# Reading an antibody interface on a REase AHJR-like domain

The target is the REase AHJR-like domain-containing protein from Cyanobacteriota; the sequence may be one domain of it. The binder is an antibody Fv, with a heavy chain (HC) and a light chain (LC). Each chain is numbered sequentially from its first residue.

Target sequence: MTHQENRSPLEHRRLLRLAKEYQEKGFEVILDPSPDDLPPDLAGCSLDLVAVSTDKTIAAEVRSRETLALNGSEDLRHISEKVQMLPGWEFELVITNPRKKSHAHKGQTDD

Starting binder: VH: DVQLQESGPSLVKPSQTLSLTCSVTGDSSNNNYVSWIRKFPGNRLEYMGYVNYSGKTYYNPSLKSRISITRDTSKNQYYLDLNSVTTEDTATYYCANDVKLYWGQGTLVTVSA VL: DIVLTQSPATLSVTPGNSVSLSCRASQSVSIWLHWYQQKSHESPRLLIKAGSLLASGIPSRFSGSGSGTDFTLSINSVETEDFGMYFCQQSYRNPLTFGGGTKLEIK

A model of the two together, with the target as the first chain:
Amino acid sequence: MTHQENRSPLEHRRLLRLAKEYQEKGFEVILDPSPDDLPPDLAGCSLDLVAVSTDKTIAAEVRSRETLALNGSEDLRHISEKVQMLPGWEFELVITNPRKKSHAHKGQTDD
Amino acid sequence: DVQLQESGPSLVKPSQTLSLTCSVTGDSSNNNYVSWIRKFPGNRLEYMGYVNYSGKTYYNPSLKSRISITRDTSKNQYYLDLNSVTTEDTATYYCANDVKLYWGQGTLVTVSA
Amino acid sequence: DIVLTQSPATLSVTPGNSVSLSCRASQSVSIWLHWYQQKSHESPRLLIKAGSLLASGIPSRFSGSGSGTDFTLSINSVETEDFGMYFCQQSYRNPLTFGGGTKLEIK
């Protein structure tokens, strides 16, 4: 539940870069949305970022490979399933790389 | 551009099933959410339900026992069935693609003996 | 269900003047409140998403503000093409619901 409080510096920097990437694409970005600001169907989900455009809304999560190795991806599967039940929402998982690799776009794995 | 078009009978008798078709054109993507919304006389709008691109549905609880939304992805068509209609179901029925926020032109359905 | 109350029910305005339309929710919907325009014999058209985002192709004289329970649609310098019905809609909680509408008409 407190992933945001335990976010590594690498995850934090990638999250800020992701927010900027969405802003450059014309989205309005909400970092670390409060649980009360999310539709109740996302209850129990602590989202890193929500990006909103007139066409769609994206719920995005940033994880390091280390975090995924320690905690698995079960929470992310649940988030994705809940997001898919909301009309106009999409889910994106962004994986950070501890080495400075030039991957500026979204992906589920090492881009 | 995405276009949606509702079709079906304009007159249905009480106790029968209202059946409508939404045909979607201009978009070959598999990411369509299709919703059904109706507008009653007097301008009240009601969100009836939807089917997402994986085939899962949501139905407004006020209609849950009477409504079914289905799809045929090979024809890119979506279907609304509303059972056991009464005159209170007289409305203009719209389908909408919620992912791209396009609405069909609507079709008036009158329920009358 | 979340009830959306729009006021006024009818708003008469002379073209060139500005107006504000109100939508009040029975409980907080955060930013998840949208505005639609519907003219006679047309389908609804999205104007504003998520309280304040102007939809593509919508003139900049339209704007939206508010969050939580109180939302406003503003039209600066109303044009004759703007007359018609305006609806708010929330997507915060199922079932999704619409307001009762405001009719904008020529004074």
């Amino acid at each position: 539940m407190t992933h945001q409080e335990n976010r590594s510096p690498l995850e934090h920097r990638r999250l800020l870069r992701l927010a900027k990437e969405y802003q450059e694409k014309g989205f309005e970005v909400i970092l670390d949305p409060s649980p009360d600001d999310l539709p109740p169907d996302l209850a129990g989900c602590s989202l890193d970022l929500v990006a909103v455009s007139t066409d769609k809304t994206i719920a995005a999560e940033v994880r390091s490979r280390e975090t995924l190795a320690l905690n698995g991806s079960e929470d992310l599967r649940h988030i994705s399933e809940k997001v898919q039940m909301l009309p106009g929402w999409e889910f994106e998982l962004v994986i950070t790389n501890p080495r400075k690799k030039s991957h500026a776009h979204k992906g589920q794995t090492d881009d | 551009d995405v276009q949606l078009q509702e079709s079906g009978p304009s007159l249905v008798k009480p106790s029968q099933t209202l059946s409508l078709t939404c045909s979607v054109t201009g978009d070959s993507s598999n990411n369509n959410y299709v919703s059904w919304i109706r507008k009653f006389p007097g301008n009240r709008l009601e969100y009836m339900g939807y089917v997402n691109y994986s085939g899962k549905t949501y139905y407004n609880p006020s209609l849950k026992s009477r409504i079914s939304i289905t799809r045929d992805t090979s024809k890119n068509q979506y279907y609304l069935d509303l059972n056991s209609v009464t005159t209170e179901d007289t409305a203009t029925y719209y389908c909408a693609n919620d992912v791209k926020l396009y609405w069909g032109q609507g079709t008036l359905v009158t329920v009358s003996a | 269900d979340i009830v959306l109350t729009q006021s006024p029910a009818t708003l008469s305005v002379t073209p060139g003047n500005s107006v504000s339309l109100s939508c009040r929710a029975s409980q907080s919907v955060s930013i998840w409140l949208h505005w639609y325009q519907q003219k006679s014999h047309e389908s609804p058209r999205l104007l504003i998403k998520a309280g304040s985002l102007l939809a593509s192709g919508i003139p900049s004289r339209f704007s939206g503000s508010g969050s939580g329970t109180d939302f406003t649609l503003s039209i600066n310098s109303v044009e004759t093409e703007d007359f018609g019905m305006y609806f708010c809609q929330q997507s915060y909680r199922n079932p999704l619901t619409f307001g009762g509408g405001t009719k904008l008409e020529i004074k």

All structures and binding effects here are computed, not measured; whether any of these antibodies really binds is unknown.

The modelled site combines a run of acidic residues and prolines (target Asp36 to Asp41), a strand surface (target Glu28, Ile30, Val50, Val52, Thr57 and Trp89) and a helix end leading into a loop (target Gln84 to Gly88). HC covers the helix end: Tyr33 and Tyr50 pack on target Pro87, Asn52 hydrogen-bonds to the backbone of target Gln84, and Lys56 packs on target Met85. LC covers the rest. Trp32 and Leu53 lie on the strands, Lys49 reaches target Ser53 and Thr54, and Ser30, Tyr92, Arg93 and Asn94 line the acidic, proline-rich stretch.

Each mutant below is compared with the parent sequence, meaning the best design so far.

## CDR-H1, CDR-H3, CDR-L1 and CDR-L2

Q: A mutant carries isoleucine in place of HC Leu101 and phenylalanine in place of LC Ile31. The old residues only graze target Thr54 and Ile30, respectively. May I ask you to tell me whether it is predicted to bind the target less or more avidly than the parent sequence?

A: Less avidly, by prediction. The parent sequence stays as it is. The model does not settle on a reliable arrangement for this mutant, so its contacts cannot explain the loss or divide it between the two replacements.

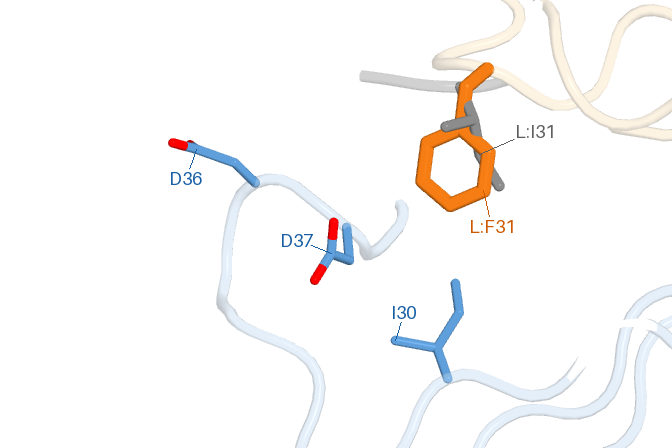
Phenylalanine in place of LC Ile31, near target Ile30, Asp36 and Asp37; the old side chain is gray, the new one orange and the target's residues blue. Each close-up shows one of several predicted models, with close polar atoms joined by dashes; some don't hold up in repeat predictions, and the text doesn't count them.

Q: Next come histidine in place of HC Tyr33, which packs on target Pro87, and leucine in place of LC Ala55, which lightly touches target Thr54. Real talk, is this pair bad news for predicted binding?

A: Yes, predicted binding suffers, and the parent sequence is kept. Again the modelled placement is too uncertain to read new contacts. Either replacement, or both, could be responsible.

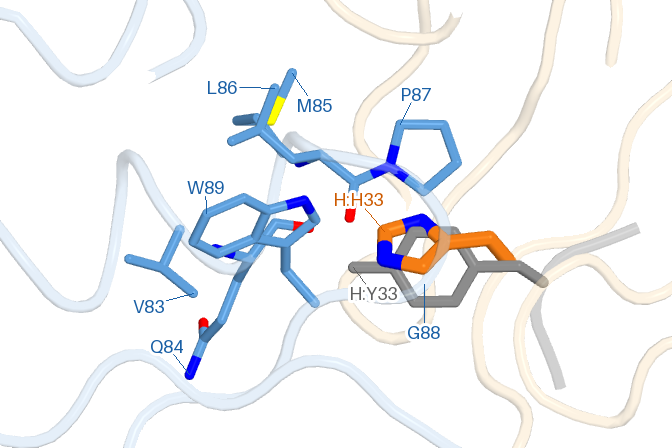
Histidine in place of HC Tyr33, shown with target Met85, Leu86 and Pro87 and their neighbors.

## CDR-L2 and CDR-L3

Q: This mutant has isoleucine in place of LC Leu54, which makes slight contact with target Thr54, and aspartate in place of LC Asn94, which hydrogen-bonds to target Asp41. Tell me plainly whether the pair helps or harms the binder's predicted binding.

A: Harms, according to the prediction; the parent sequence is unchanged. No dependable new contacts can be read. A likely contributor is charge: aspartate would place a negative group near the negative target Asp41, where asparagine is neutral.

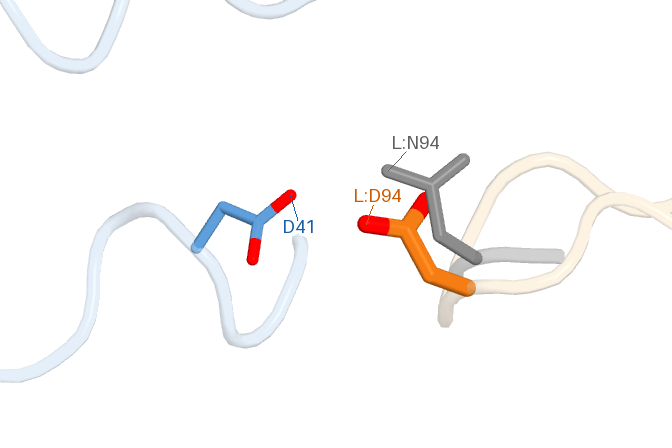
Aspartate in place of LC Asn94, laid onto the earlier design's pose beside target Asp41.

Q: Isoleucine again stands in place of LC Leu54, now with threonine in place of LC Tyr92. That tyrosine packs on target Leu38, Pro39 and Pro40 and hydrogen-bonds to the backbone of target Asp36. Is it true, as my colleague thinks, that this mutant is predicted to bind more poorly than the parent sequence?

A: Yes, the prediction sides with your colleague, and the parent sequence stands. The new interface is not modelled clearly. Threonine is small and lacks an aromatic ring, so it probably covers the prolines less well, though the shared change at LC 54 may also matter.

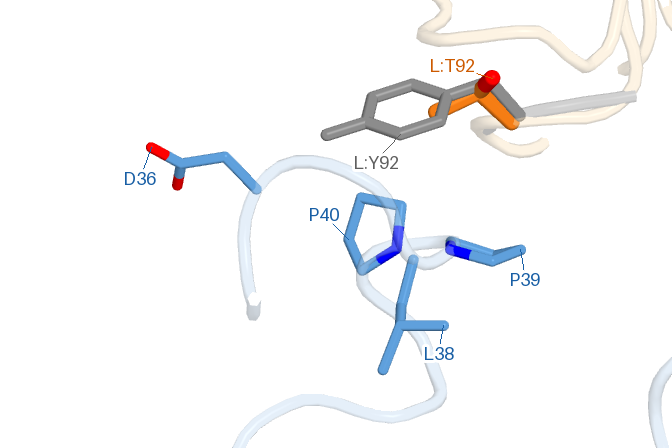
Threonine in place of LC Tyr92, laid onto the earlier design's pose with target Asp36, Leu38, Pro39 and Pro40.

## The heavy-chain loops and CDR-L3

Q: Histidine returns in place of HC Tyr33, which packs on target Pro87, this time with glutamine in place of HC Leu101, which only brushes target Thr54. What happens to predicted binding of the target?

A: Binding probably improves, and both replacements enter the parent sequence. His33 still packs on target Pro87, while Gln101 has no steady target contact. The retained packing suggests that tyrosine is not essential at HC 33, but the contacts do not show which replacement brings the gain.

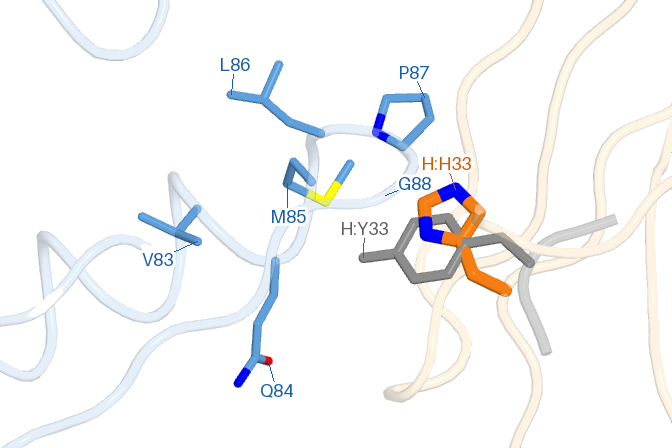
Histidine in place of HC Tyr33, shown with target Gln84, Met85, Leu86 and Pro87.

Q: Glutamine goes in place of HC Tyr50, which packs on target Met85 and Pro87 and hydrogen-bonds to the backbone of Met85. Tryptophan goes in place of LC Tyr92, which packs on target Leu38, Pro39 and Pro40. May I ask whether this mutant is predicted to bind less or more avidly than the parent sequence?

A: Far less avidly, by prediction, so neither replacement is kept. The modelled complex is too unsettled to list new contacts. Glutamine has no aromatic surface to offer target Pro87, a plausible part of the loss, but the tryptophan is not cleared.

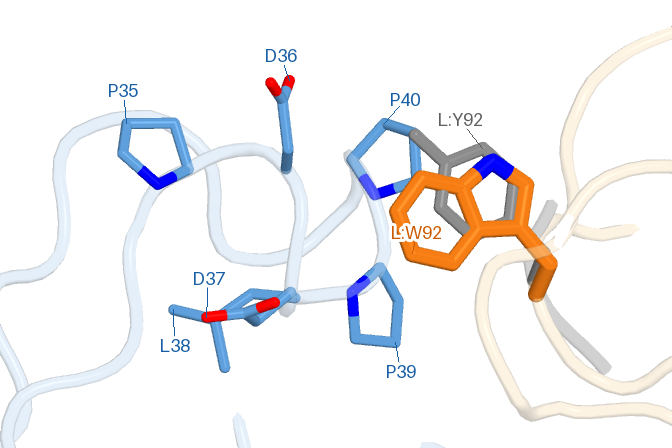
Tryptophan in place of LC Tyr92, near target Asp36, Asp37, Leu38, Pro39 and Pro40.

Q: Three replacements come together: valine in place of HC Thr57, which lightly touches target Met85; threonine in place of LC Ser52, which has no steady contact; and phenylalanine in place of LC Tyr92, which packs on target Leu38, Pro39 and Pro40. Real talk, is this bad news for predicted binding?

A: No, good news: predicted binding rises, and all three join the parent sequence. The listed contacts are unchanged. Phe92 keeps the same packing, so the tyrosine's hydroxyl seems dispensable there; the source of the gain remains unclear.

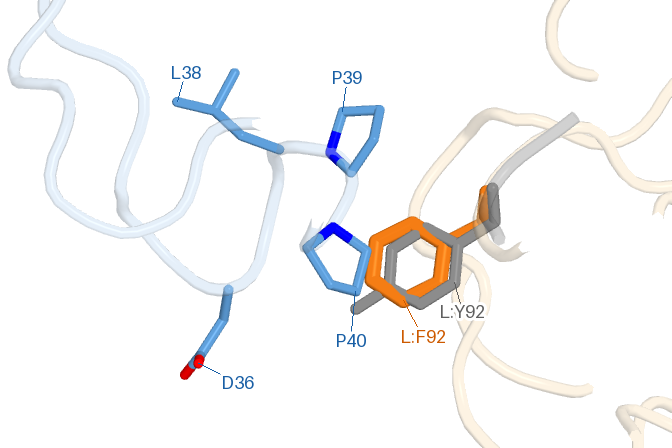
Phenylalanine in place of LC Tyr92, with target Asp36, Leu38, Pro39 and Pro40.

Q: Glutamine stands in place of LC Arg93, which packs on target Pro40, and tyrosine in place of LC Leu96, which has no steady target contact. Tell me plainly whether the pair helps or harms predicted binding.

A: Helps, by prediction, and the parent sequence takes up both. Gln93 now only skims target Pro40, but Tyr96 packs on target Pro87. That added aromatic contact is a reasonable explanation, although the two replacements are not separated.

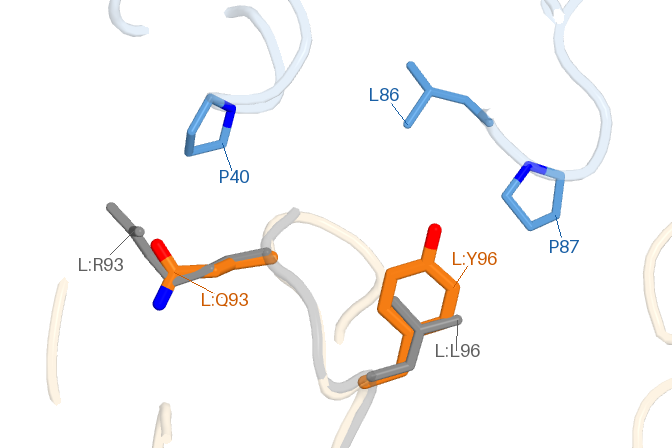
Tyrosine in place of LC Leu96 and glutamine in place of LC Arg93, with target Pro40, Leu86 and Pro87.

## The light-chain framework, CDR-L1 and CDR-H3

Q: Glutamine replaces LC Lys49, which packs on target Thr54 and hydrogen-bonds to the backbone of target Ser53 and Thr54. Tyrosine replaces LC Leu53, which packs on target Glu28, Val52 and Ser53, and leucine replaces LC Ser56, which has no steady contact. Is it true, as my colleague thinks, that this mutant is predicted to bind more poorly than the parent sequence?

A: Yes, much more poorly, by prediction; the parent sequence is retained. No trustworthy new contacts emerge. Two contacting residues change at once, and glutamine's shorter, uncharged side chain may not replace lysine's reach.

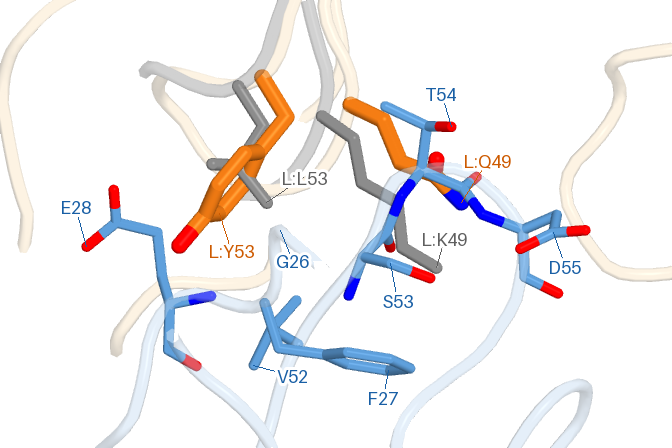
Tyrosine in place of LC Leu53 and glutamine in place of LC Lys49, laid onto the earlier design's pose near target Glu28, Val52, Ser53 and Thr54.

Q: Asparagine goes in place of HC Val99, which packs on target Pro87 and Gly88, and histidine in place of LC Phe92, which packs on target Leu38, Pro39 and Pro40. What happens to predicted binding?

A: Binding probably deteriorates sharply, and the parent sequence holds. Asn99 merely touches target Asp55, and His92 packs only on target Pro40. Hydrogen bonds from LC Ser30 to target Asp37 and from LC Lys49 to the backbone of target Thr54 also vanish. Swapping nonpolar side chains for more polar ones likely weakens the packing, with the shares unknown.

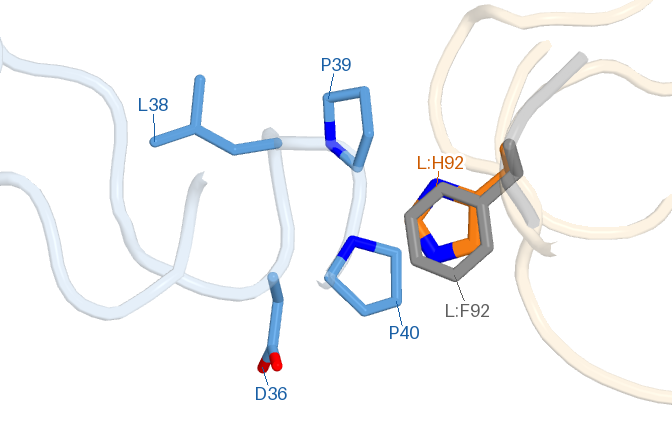
Histidine in place of LC Phe92, with target Asp36, Leu38, Pro39 and Pro40.

Q: Phenylalanine stands in place of LC Ile31, which grazes target Ile30 and Val52. Isoleucine stands in place of LC Trp32, which packs on target Val50, Val52, Thr57 and Trp89 and hydrogen-bonds to the backbone of target Asp37. Would you say this mutant is predicted to bind less or more avidly than the parent sequence?

A: Less avidly, by prediction, so the parent sequence is untouched. Phe31 packs on target Ile30 and Val52, but Ile32 packs only on target Pro39. Isoleucine cannot supply tryptophan's side-chain hydrogen bond or its broad aromatic surface, which probably outweighs the gain at LC 31.

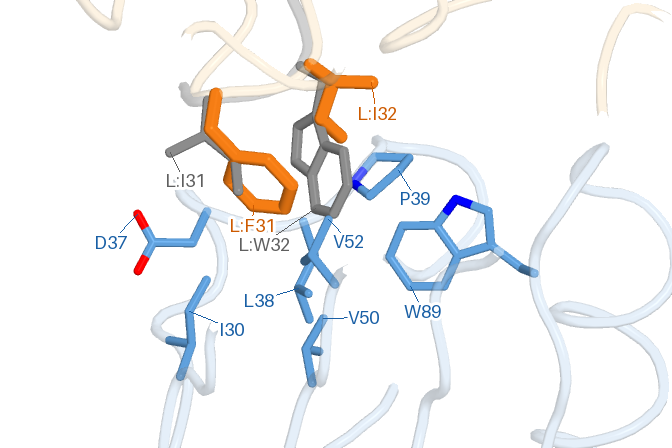
Isoleucine in place of LC Trp32 and phenylalanine in place of LC Ile31, with target Ile30, Asp37, Pro39, Val50, Val52 and Trp89.

## CDR-H2 with the light-chain loops

Q: Phenylalanine replaces HC Tyr50, which packs on target Pro87 and hydrogen-bonds to the backbone of target Met85. Glutamate replaces HC Ser54, which lightly touches target Gln84, and isoleucine replaces LC Leu53, which packs on target Glu28, Val52 and Ser53. Real talk, is this trio bad news for predicted binding?

A: Yes, predicted binding suffers, and the parent sequence remains. Phe50 packs on target Met85 and Pro87 but loses the hydrogen bond; Glu54 still only touches target Gln84; Ile53 no longer packs on target Ser53. The missing hydrogen bond is a likely factor, not an isolated cause.

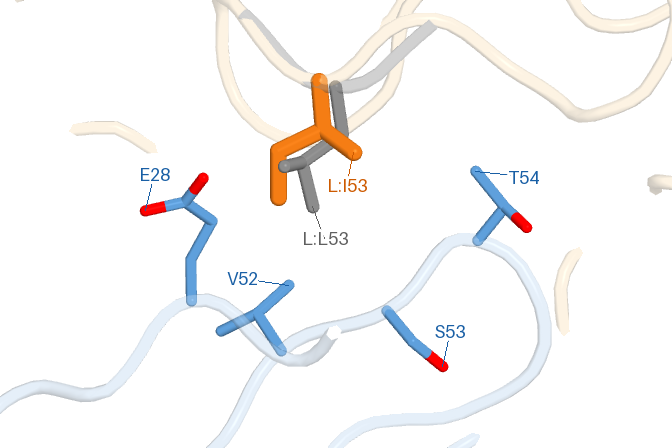
Isoleucine in place of LC Leu53, with target Glu28, Val52, Ser53 and Thr54.

Q: Lysine goes in place of HC Tyr50, with its packing on target Pro87 and hydrogen bond to the backbone of target Met85, and threonine in place of LC Ala50, which slightly touches target Val52. Tell me plainly whether this helps or harms predicted binding.

A: Harms, and severely, by prediction; the parent sequence is unaltered. The new contacts cannot be read with confidence. Lysine lacks an aromatic ring for target Pro87, a probable weakness, though the LC replacement may contribute.

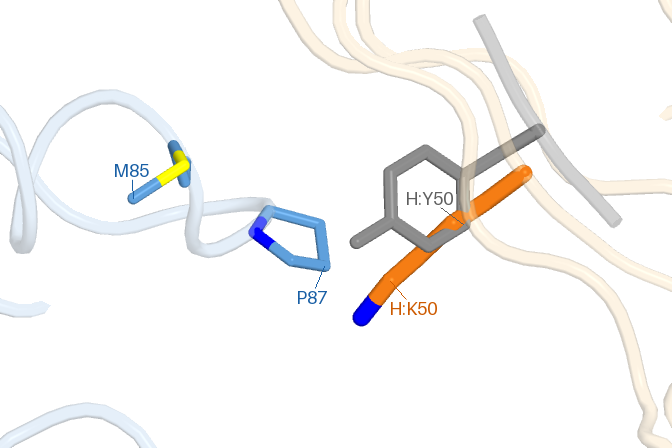
Lysine in place of HC Tyr50, with target Met85 and Pro87.

Q: Histidine replaces HC Ser54, which lightly touches target Gln84, and glutamine replaces LC Ser30, which packs on and hydrogen-bonds to target Asp37. Is it true, as my colleague thinks, that this mutant is predicted to bind more poorly than the parent sequence?

A: Yes, and by a wide margin in the prediction, so the parent sequence persists. Its modelled interface is unreliable. Glutamine is larger than serine and may disturb the close contact with target Asp37, but histidine could also be at fault.

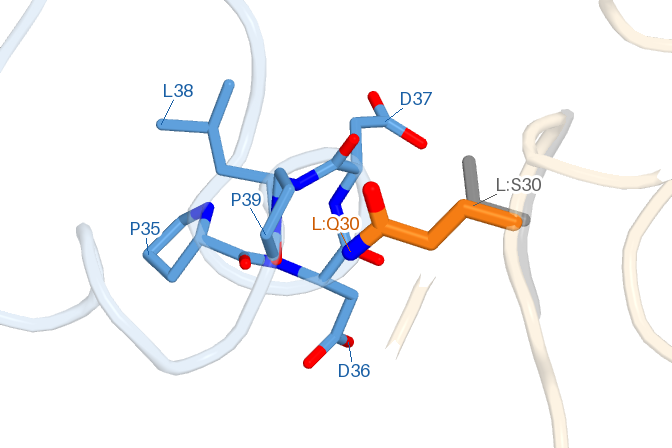
Glutamine in place of LC Ser30, laid onto the earlier design's pose near target Asp36, Asp37, Leu38 and Pro39.

Q: Tyrosine goes in place of HC Ser54, which lightly touches target Gln84; tryptophan in place of LC Phe92, which packs on target Leu38, Pro39 and Pro40; and methionine in place of LC Tyr96, which packs on target Pro87. What happens to predicted binding?

A: Binding probably deteriorates greatly, and the parent sequence is kept. Tyr54 packs on target Gln84 and Trp92 adds target Asp37 to its packing, yet Met96 hardly meets target Pro87. Losing the aromatic ring at LC 96 may contribute, but these contacts do not fully explain so large a fall.

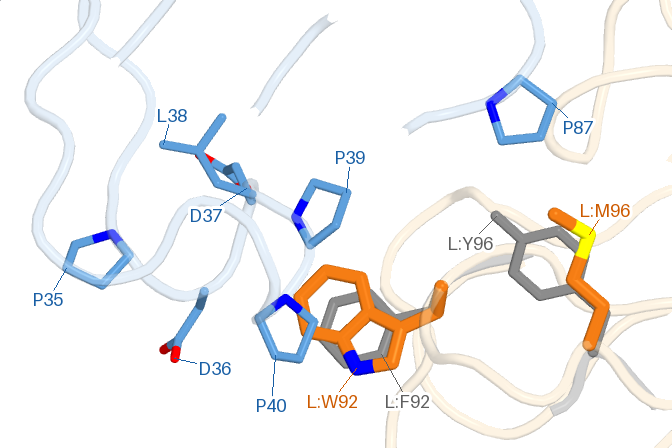
Tryptophan in place of LC Phe92 and methionine in place of LC Tyr96, with target Asp37, Leu38, Pro39, Pro40 and Pro87.

## CDR-H1 and CDR-L3

Q: Serine replaces HC Asn32, which has no steady target contact, and tyrosine replaces HC His33, which packs on target Pro87. May I ask whether this mutant is predicted to bind less or more avidly than the parent sequence?

A: About equally avidly, by prediction; the parent sequence is retained. Tyr33 packs on target Met85, Leu86 and Pro87 and hydrogen-bonds to the backbone of target Gln84 and Leu86. Meanwhile HC Val99 loses its packing on target Pro87, which may offset those gains. Ser32 makes no steady contact.

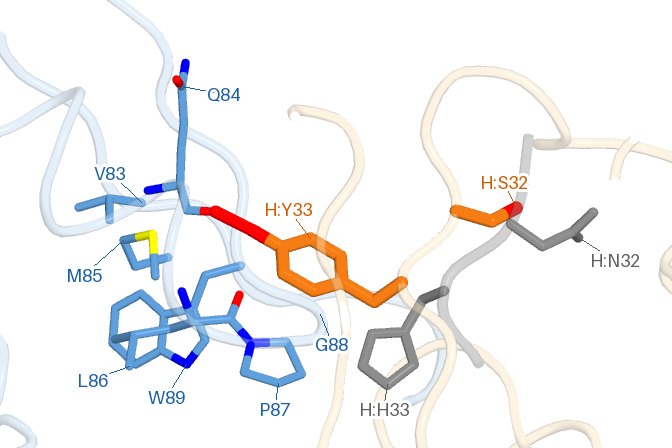
Tyrosine in place of HC His33 and serine in place of HC Asn32, with target Gln84, Met85, Leu86 and Pro87.

Q: Tryptophan stands in place of LC Phe92, which packs on target Leu38, Pro39 and Pro40, and valine in place of LC Gln93, which skims target Pro40. Real talk, is this bad news for predicted binding?

A: Yes, predicted binding suffers, and the parent sequence stays. Trp92 packs on target Asp37 as well as the old three residues, and Val93 packs on target Pro40. However, LC Ser30 loses both its packing and its hydrogen bond with target Asp37. The bulkier tryptophan may displace that serine contact.

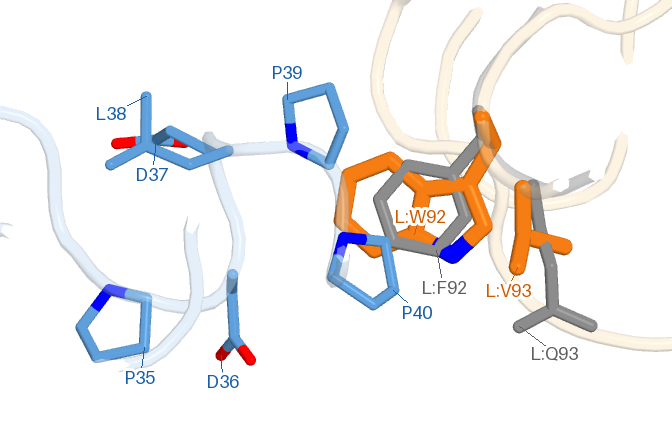
Tryptophan in place of LC Phe92 and valine in place of LC Gln93, with target Asp37, Leu38, Pro39 and Pro40.

## What this target wants from a binder

The overall best is the parent sequence that gains LC Gln93 and Tyr96. It also carries HC His33, Val57 and Gln101, and LC Thr52 and Phe92. Its predicted binding is far better than that of the starting binder.

Final binder: VH: DVQLQESGPSLVKPSQTLSLTCSVTGDSSNNNHVSWIRKFPGNRLEYMGYVNYSGKVYYNPSLKSRISITRDTSKNQYYLDLNSVTTEDTATYYCANDVKQYWGQGTLVTVSA VL: DIVLTQSPATLSVTPGNSVSLSCRASQSVSIWLHWYQQKSHESPRLLIKAGTLLASGIPSRFSGSGSGTDFTLSINSVETEDFGMYFCQQSFQNPYTFGGGTKLEIK

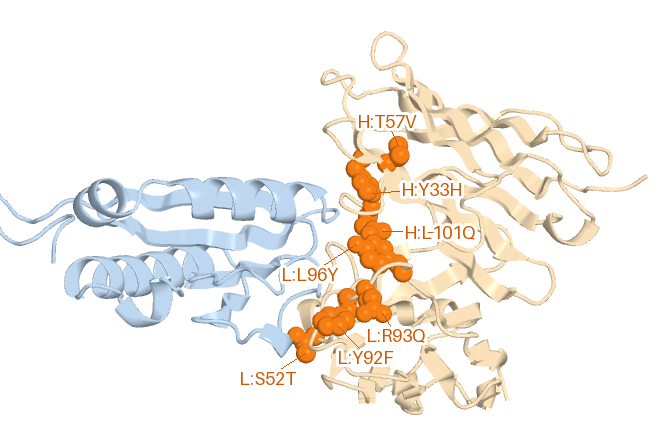
The whole final complex, with the target pale blue, the binder pale orange and the side chains that differ from the start as orange spheres.

At the target's helix end, the predictions favor tyrosine at HC 50, combining aromatic packing on Pro87 with a hydrogen bond to the backbone of Met85. Glutamine, lysine and phenylalanine there all appear in weaker mutants, always with other replacements. HC 33 accepts histidine or tyrosine. A nonpolar valine at HC 99 and an aromatic tyrosine at LC 96 also suit Pro87. HC Asn52 and Lys56 contribute contacts, but no replacement tests them.

On the strands, the predictions favor keeping LC Trp32 and Leu53, with LC Lys49 reaching the backbone of target Ser53 and Thr54. Replacements at these positions accompany losses, though none is tested alone.

Along the acidic, proline-rich stretch, phenylalanine suits LC 92. Threonine, histidine and tryptophan there all occur in losing combinations, so neither less aromatic surface nor simply more bulk looks promising. Small, polar LC Ser30 serves target Asp37, and neutral LC Asn94 is a safer choice than aspartate beside target Asp41.

The predictions therefore advise against giving up the aromatic contacts at HC 50 and LC 32, adding negative charge near target Asp41, or judging a replacement by its own new contacts alone: a gain in one place can accompany a loss in another.